Q: A loop glycine, with no side chain to cover its backbone, lies in the site this nanobody is modelled against. The target is a rhodanese-related sulfurtransferase from Kaistia.

Target: MTRSLKSLDAQAVARLQKEGALLVDVREPGEYAQAHIPGSQNIALSRLDVSELPLAPEQRVVFFCAGGTRTSNNASRLVAKAGRAEAYVMQGGISAWRSAGLPVESVQRDPAKDAQPGQSFFSRLLGR

Starting nanobody: EVQLVESGGGLVQAGGSLRLSCVASGITSVNVYMAWYRQPPGNERDWVATITMNKVFYADSVKGRFTVSRDNAKNTLYLQMNSLEPEDTATYYCWDQVRQIWGQGTLVTVSS

Computed backbone of the complex, before any changes:
Amino acid sequence: MTRSLKSLDAQAVARLQKEGALLVDVREPGEYAQAHIPGSQNIALSRLDVSELPLAPEQRVVFFCAGGTRTSNNASRLVAKAGRAEAYVMQGGISAWRSAGLPVESVQRDPAKDAQPGQSFFSRLLGR
Amino acid sequence: EVQLVESGGGLVQAGGSLRLSCVASGITSVNVYMAWYRQPPGNERDWVATITMNKVFYADSVKGRFTVSRDNAKNTLYLQMNSLEPEDTATYYCWDQVRQIWGQGTLVTVSS
Repeated sequence: MTRSLKSLDAQAVARLQKEGALLVDVREPGEYAQAHIPGSQNIALSRLDVSELPLAPEQRVVFFCAGGTRTSNNASRLVAKAGRAEAYVMQGGISAWRSAGLPVESVQRDPAKDAQPGQSFFSRLLGR
Repeated sequence: EVQLVESGGGLVQAGGSLRLSCVASGITSVNVYMAWYRQPPGNERDWVATITMNKVFYADSVKGRFTVSRDNAKNTLYLQMNSLEPEDTATYYCWDQVRQIWGQGTLVTVSS
């Protein structure tokens, strides 16, 4: 029994998303925050084994990374995470998605929260 | 911070209807995947329904009786529950899949 993931190009992935497929970005959270596919869920490979992927029955899932290498190198882990769900990888990752002219967005950062990088959780606890 | 607050639960007789609401603060267009789960007393949390961009998936046990909808202008997810049965008794939770955030839950009790 073969447990590999089928590859789809970005246009096919966009069609599946419109049909209810969940797009799962396996890049690290910082990469996701800078630019990500609208509606995608971020489950970083570094946290894959401890992350839940609750899918509706018959909901398909498409995994992707930046350019396809991380998903290719981790295919067996991704197949296992998907369980019985029909699962795919996006050929060329988010790079191919952007090259196809498909939408991306970013998480808006609050500059005030970044202006004090030296403040620590422990400083606040000790002050109480 | 994103928070989810469910409301609309209560006591209802079998055959009755309730409409649950889940109000989300901070929801943006990126939160296209939302779900309803329920936890019967003393049992595990069960999936009820998932709303995506263009499609809603329902558990077989609620199909035809429950309807999920969303009002993006009010950042509110709804669960319309019709033809309620005692087996629908549970605490109902909404879930934001993108942010992996659960609401606090609202109790629905269906009596005979």

How do they meet?

A: That glycine is the target's G20, and the binder's CDR2 residues T52 and F57 rest on it. CDR1 lies against target L22 and G39, while CDR3 reaches target P54. Numbering is sequential along each chain, with no antibody scheme. All structures and effects here are computed predictions, with no binding measurements behind them.

Q: Does the first trial, T52N in the binder, favour binding or disfavour it?

A: It strongly disfavours predicted binding. Threonine sits against target G20, whereas asparagine leaves the binder without a reliable pose. Its longer, more polar side chain may not fit so near the target's backbone.

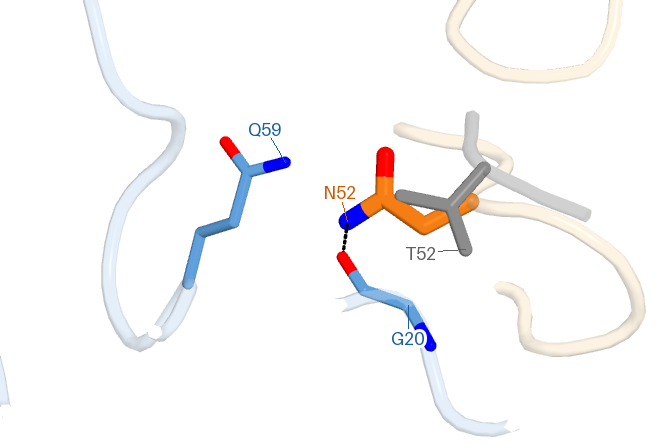
T52N near target G20 and Q59, with the old side chain gray, the new one orange and target residues blue. Dashes in these pictures mark polar contacts in a single prediction; the text counts only contacts that most of the models share.

Q: Is V32A+Y33K something I'd regret ordering?

A: Probably; predicted binding gets far worse. In CDR1, V32 touches target G39, while Y33 covers target A21 and L22 and hydrogen-bonds to the A21 backbone. The variant has no dependable placement. A charge beside leucine could be costly, but the two mutations cannot be separated.

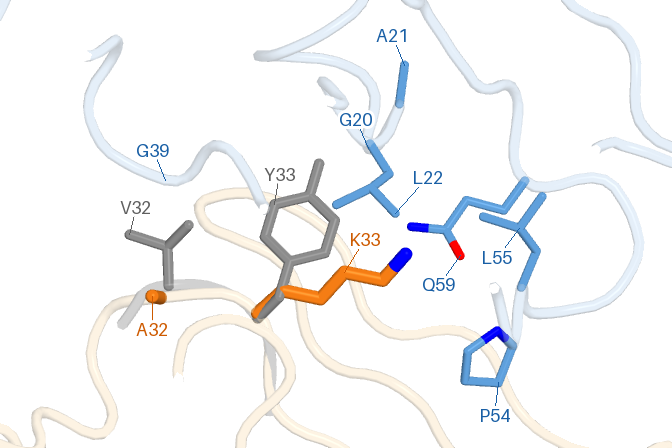
V32A+Y33K laid onto the earlier pose, near target A21, L22 and G39.

Q: If F57D+V98S were made, would binding suffer?

A: Yes, severely, in the prediction. The binder's F57 spans target G20, A56 and Q59, and V98 in CDR3 grazes target Y32, G39 and S40. No convincing complex forms, perhaps because small polar groups replace nonpolar surface at both positions.

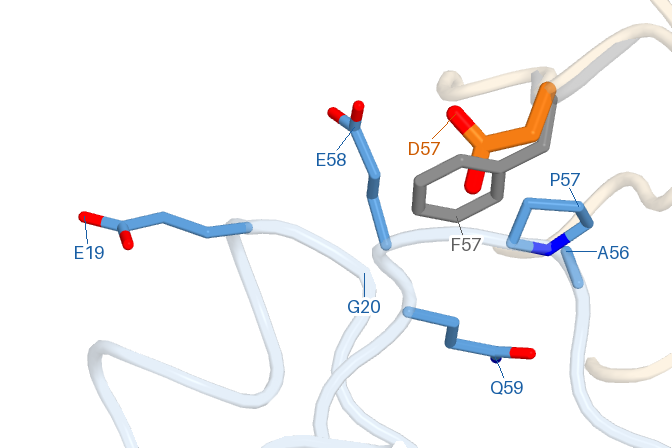
F57D laid onto the earlier pose, near target G20, A56 and Q59.

Q: How does K55T change binding?

A: It leaves predicted binding about as is. This CDR2 lysine only brushes target E19, and threonine skims target K18, E19 and G20. The binder shifts and gains contacts with target A56, Q59 and F122 to no net benefit, so the starting design stays.

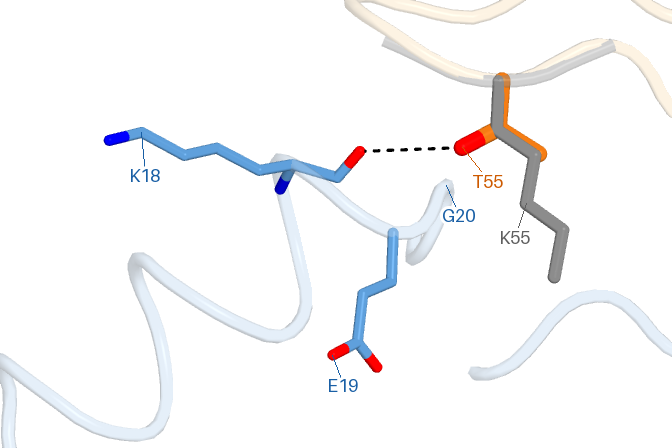
K55T near target K18, E19 and G20, with the old binder laid onto the new pose.

Q: Does Y33K+Q97N reduce the binder's hold?

A: Yes, the modelled hold is greatly reduced, and the pose becomes uncertain. Besides removing the Y33 ring, this shortens Q97 in CDR3, which touches target L22 and Q41 and hydrogen-bonds to the target's P54 backbone. Asparagine may fall short of that bond, though lysine could equally be responsible.

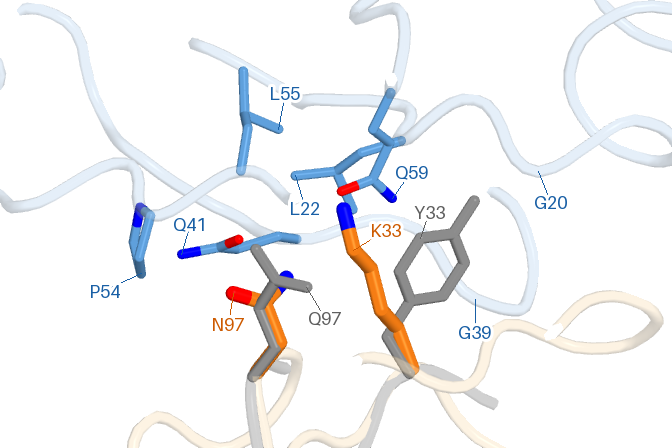
Y33K+Q97N laid onto the earlier pose, near target L22, Q41 and P54.

Q: Does Y33W favour binding or disfavour it?

A: Neither, the prediction suggests. Tryptophan trades tyrosine's contacts with target A21 and L22 for target Q17 and G39 as the binder moves. The hydrogen bond to A21 therefore looks replaceable. The mutation is not kept.

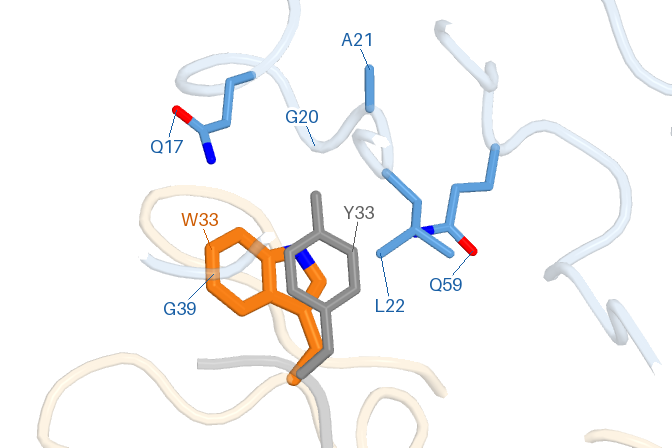
Y33W near target Q17, A21, L22 and G39.

Q: Would I regret ordering Y33P?

A: No, it improves predicted binding and gives the best design so far. Proline gives up the bond to target A21 but nestles against target L22 and G39. Binder M53 also reaches G39, while binder N54 loses its hydrogen bond to the target's K18 backbone. A compact nonpolar residue may suit this patch better than a large aromatic one.

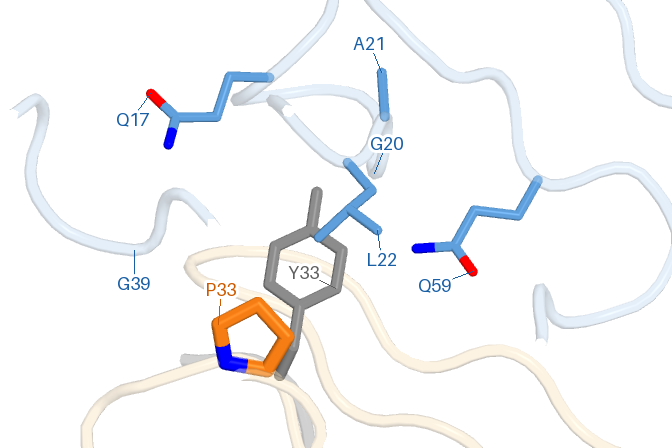
Y33P near target A21, L22 and G39.

Q: If M53A+F57R were added to that design, would binding suffer?

A: Yes, it is expected to suffer badly, and no trustworthy pose emerges. Alanine removes most of the CDR2 side chain that meets target Q17 and G39, while arginine puts a flexible, charged group where the ring covers target G20. Either could matter.

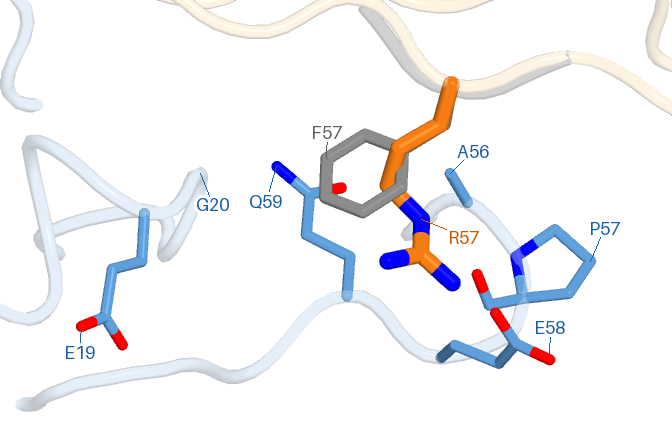
F57R laid onto the earlier pose, near target G20, A56 and Q59.

Q: Briefly, what does G26M+F57I do to binding?

A: It sharply erodes predicted binding. Binder position 26, in CDR1, makes no lasting target contact with either residue. Isoleucine only grazes target G20 and lets go of A56 and Q59, suggesting that a branched chain cannot replace a flat ring, though this trial does not isolate it. Binder P33 also loses target L22, and binder M53 loses target G39.

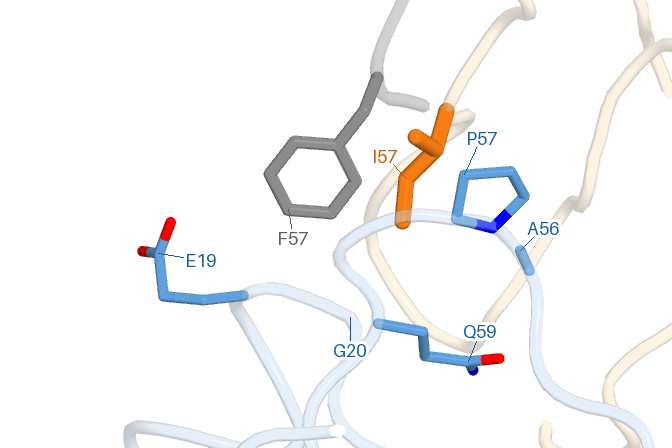
F57I near target G20, A56 and Q59.

Q: Does F57I+Q97G loosen the hold?

A: Yes, the computed hold is far weaker, with no settled pose. The ring over target G20 goes, as does the glutamine side chain that reaches target L22 and the P54 backbone. The binder plausibly loses support in CDR2 and CDR3 at once.

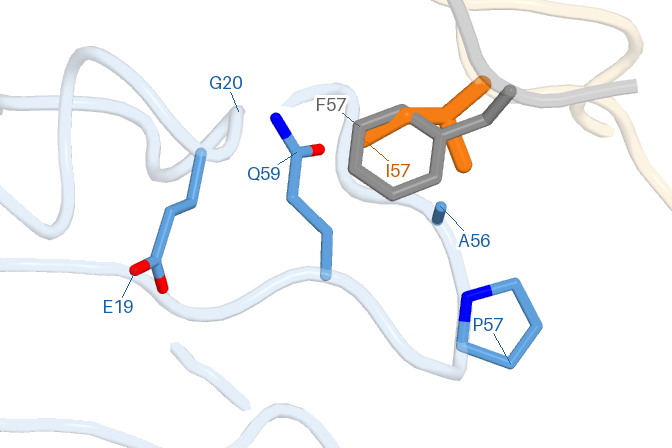
F57I beside target E19, G20, A56 and Q59.

Q: Does F57H alone favour binding or disfavour it?

A: It heavily disfavours modelled binding, and the binder cannot be placed with confidence. Histidine is flat, but smaller and more polar than phenylalanine, so flatness alone seems insufficient across target G20, A56 and Q59.

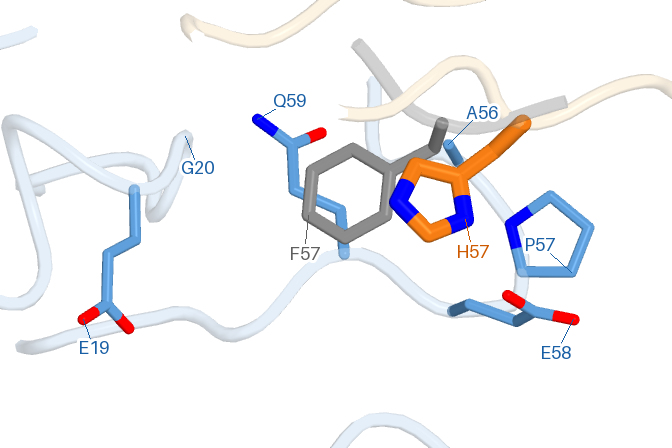
F57H near target G20, A56 and Q59.

Q: Is P33V an order I'd regret?

A: No, predicted binding improves, making this the best design so far. Valine touches target L22 and G39 more lightly than proline, so its own contacts don't explain the gain. The shifted pose might: binder V32 meets target G39, M53 moves from target G39 to K18, and N54 regains its bond to the K18 backbone, although binder Q97 leaves target L22.

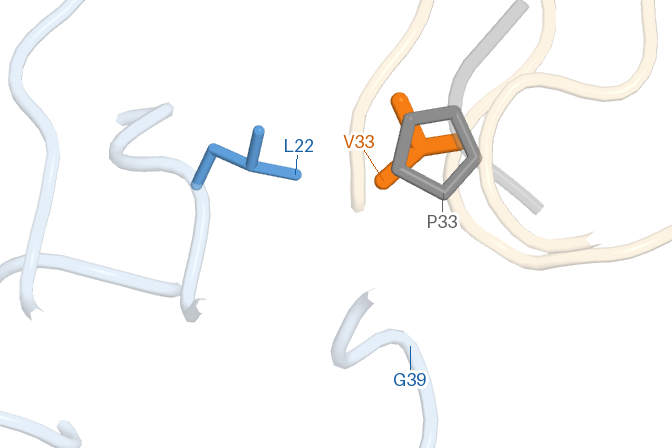
P33V near target L22 and G39.

Q: With V33 in place, would binding suffer from M53Y?

A: No, it is predicted to hold steady. The pose adjusts, but tyrosine lies against target Q17 and K18 just as methionine does. The binder keeps M53.

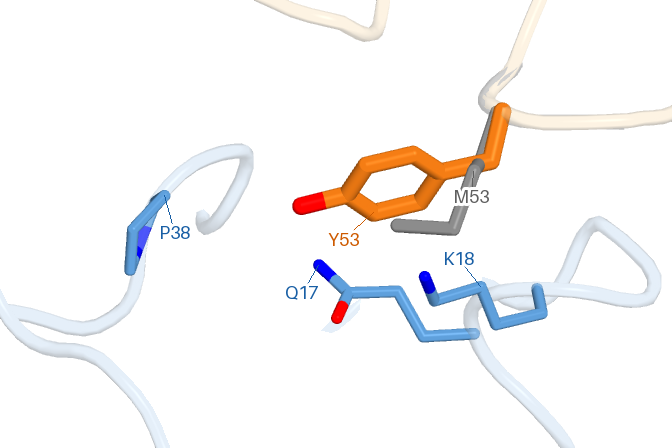
M53Y near target Q17, K18 and P38, with the old binder laid onto the new pose.

Q: How does M53Y+F57W change binding?

A: It erodes predicted binding severely. No credible pose remains to show the CDR2 contacts with target Q17, K18 and G20. Since M53Y alone is tolerated, suspicion falls on the bulky tryptophan.

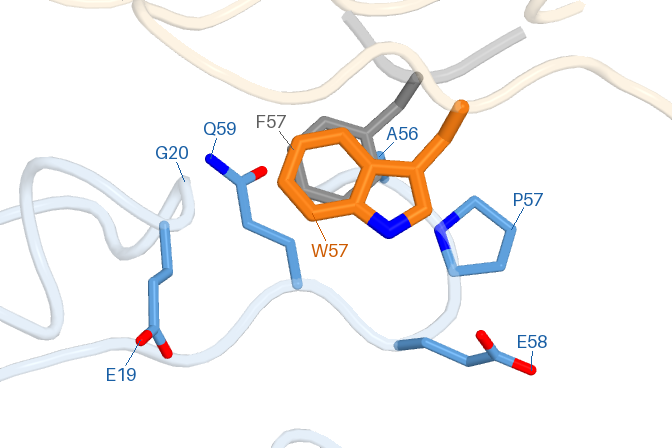
F57W near target E19, G20, A56 and Q59.

Q: Does F57W by itself reduce the hold?

A: Yes, the predicted hold drops steeply. Tryptophan still reaches target G20, A56 and Q59, so the contacts alone don't account for it. The binder shifts, perhaps because the larger ring disturbs the surrounding fit.

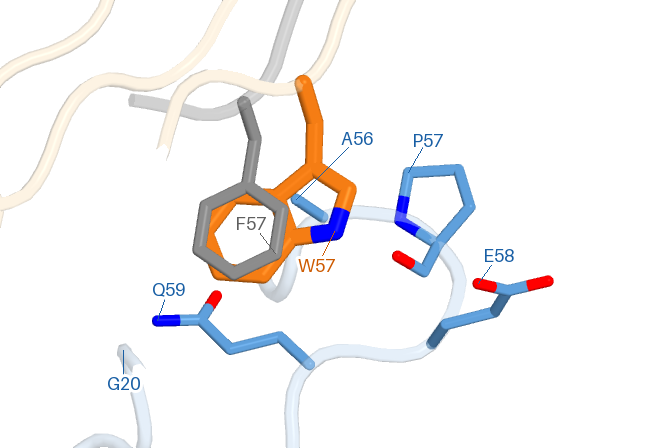
F57W near target G20, A56, P57 and Q59.

Q: Does T52A+M53Y favour binding or disfavour it?

A: It favours predicted binding, and both mutations are carried forward. Alanine stays on target G20, while tyrosine lies along target Q17 and K18 and now hydrogen-bonds to Q17. In the shifted pose, binder K55 meets target G20 and binder N54 loses its bond to target K18. Since M53Y alone is neutral, the smaller alanine may let CDR2 settle where tyrosine becomes useful.

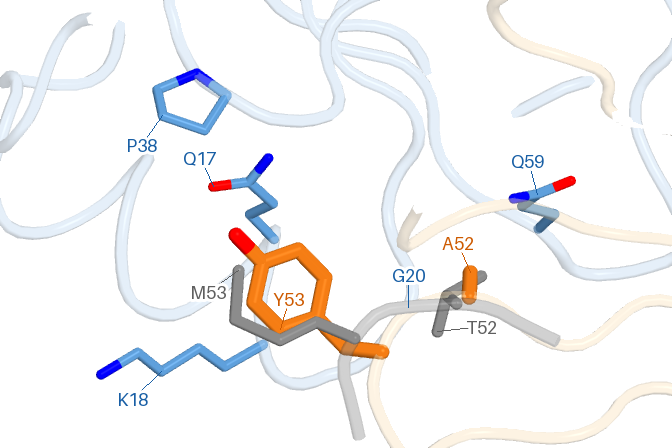
T52A+M53Y near target Q17, K18 and G20.

Q: Would I regret adding A52S?

A: Not really; predicted binding is about unchanged. Serine keeps the contact with target G20 and adds a hydrogen bond to its backbone, while binder Q97 loses its packing against target P54. The new bond may merely repay the cost of taking a hydroxyl out of water. Alanine stays.

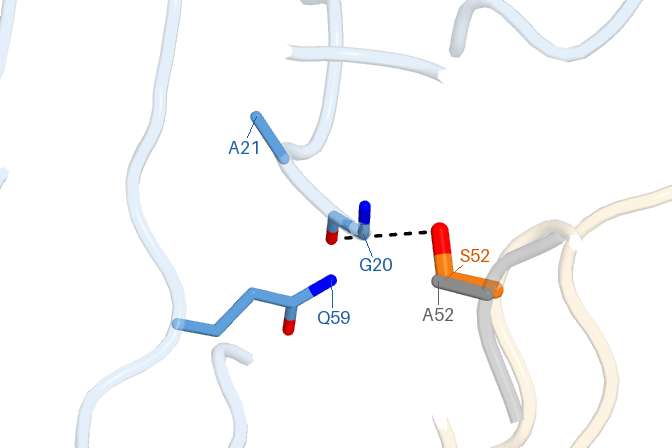
A52S near target G20, A21 and Q59.

Q: If V98K were made, would binding suffer?

A: Yes, modelled binding suffers greatly. In the best design so far, V98 rests against target G39 and S40, whereas lysine finds no stable partner. The pose moves and binder Q97 loses its bond to the target's P54 backbone. A long, charged chain probably prefers solvent to this patch.

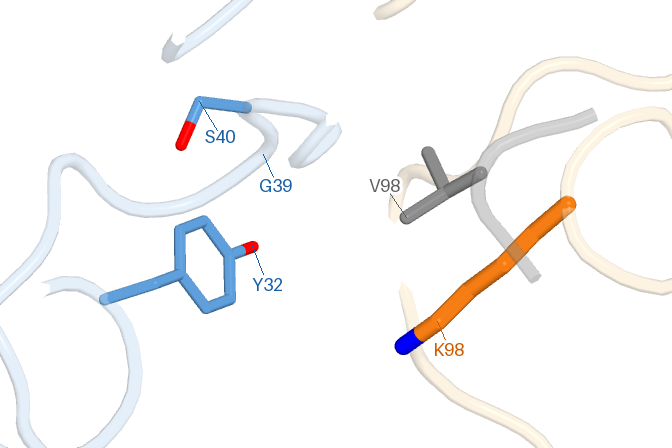
V98K near target Y32, G39 and S40.

Q: Which design comes out best overall?

A: The one carrying Y33V+T52A+M53Y. It is predicted to bind far better than the start, with a confidently modelled interface.

Final nanobody: EVQLVESGGGLVQAGGSLRLSCVASGITSVNVVMAWYRQPPGNERDWVATIAYNKVFYADSVKGRFTVSRDNAKNTLYLQMNSLEPEDTATYYCWDQVRQIWGQGTLVTVSS

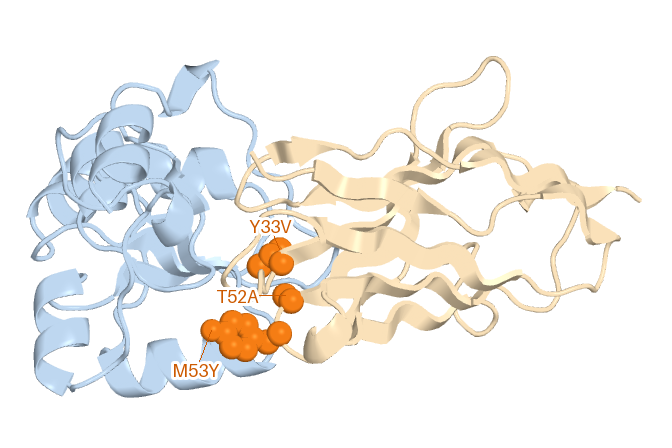
The final complex, with the target pale blue, the binder pale orange and the side chains of Y33V+T52A+M53Y as orange spheres.

Q: What does this target want from a binder?

A: The predictions favour a close fit around target G20. That means phenylalanine at binder position 57, where every variant with a replacement fares far worse, and a small residue at 52, alanine or serine, paired with tyrosine at 53 to reach target Q17. At binder position 33 they favour a compact nonpolar side chain beside target L22, with valine ahead of proline and both ahead of the aromatics.

They also favour keeping binder V98 against target G39 and S40. Binder Q97 hydrogen-bonds to target Q41 and the P54 backbone, though no trial changes it alone. The binder's W47, on target A56 and P57, and W95, on target P54, add packing that no trial tests. The predictions argue against asparagine at 52, lysine at 98 and, less certainly, lysine at 33.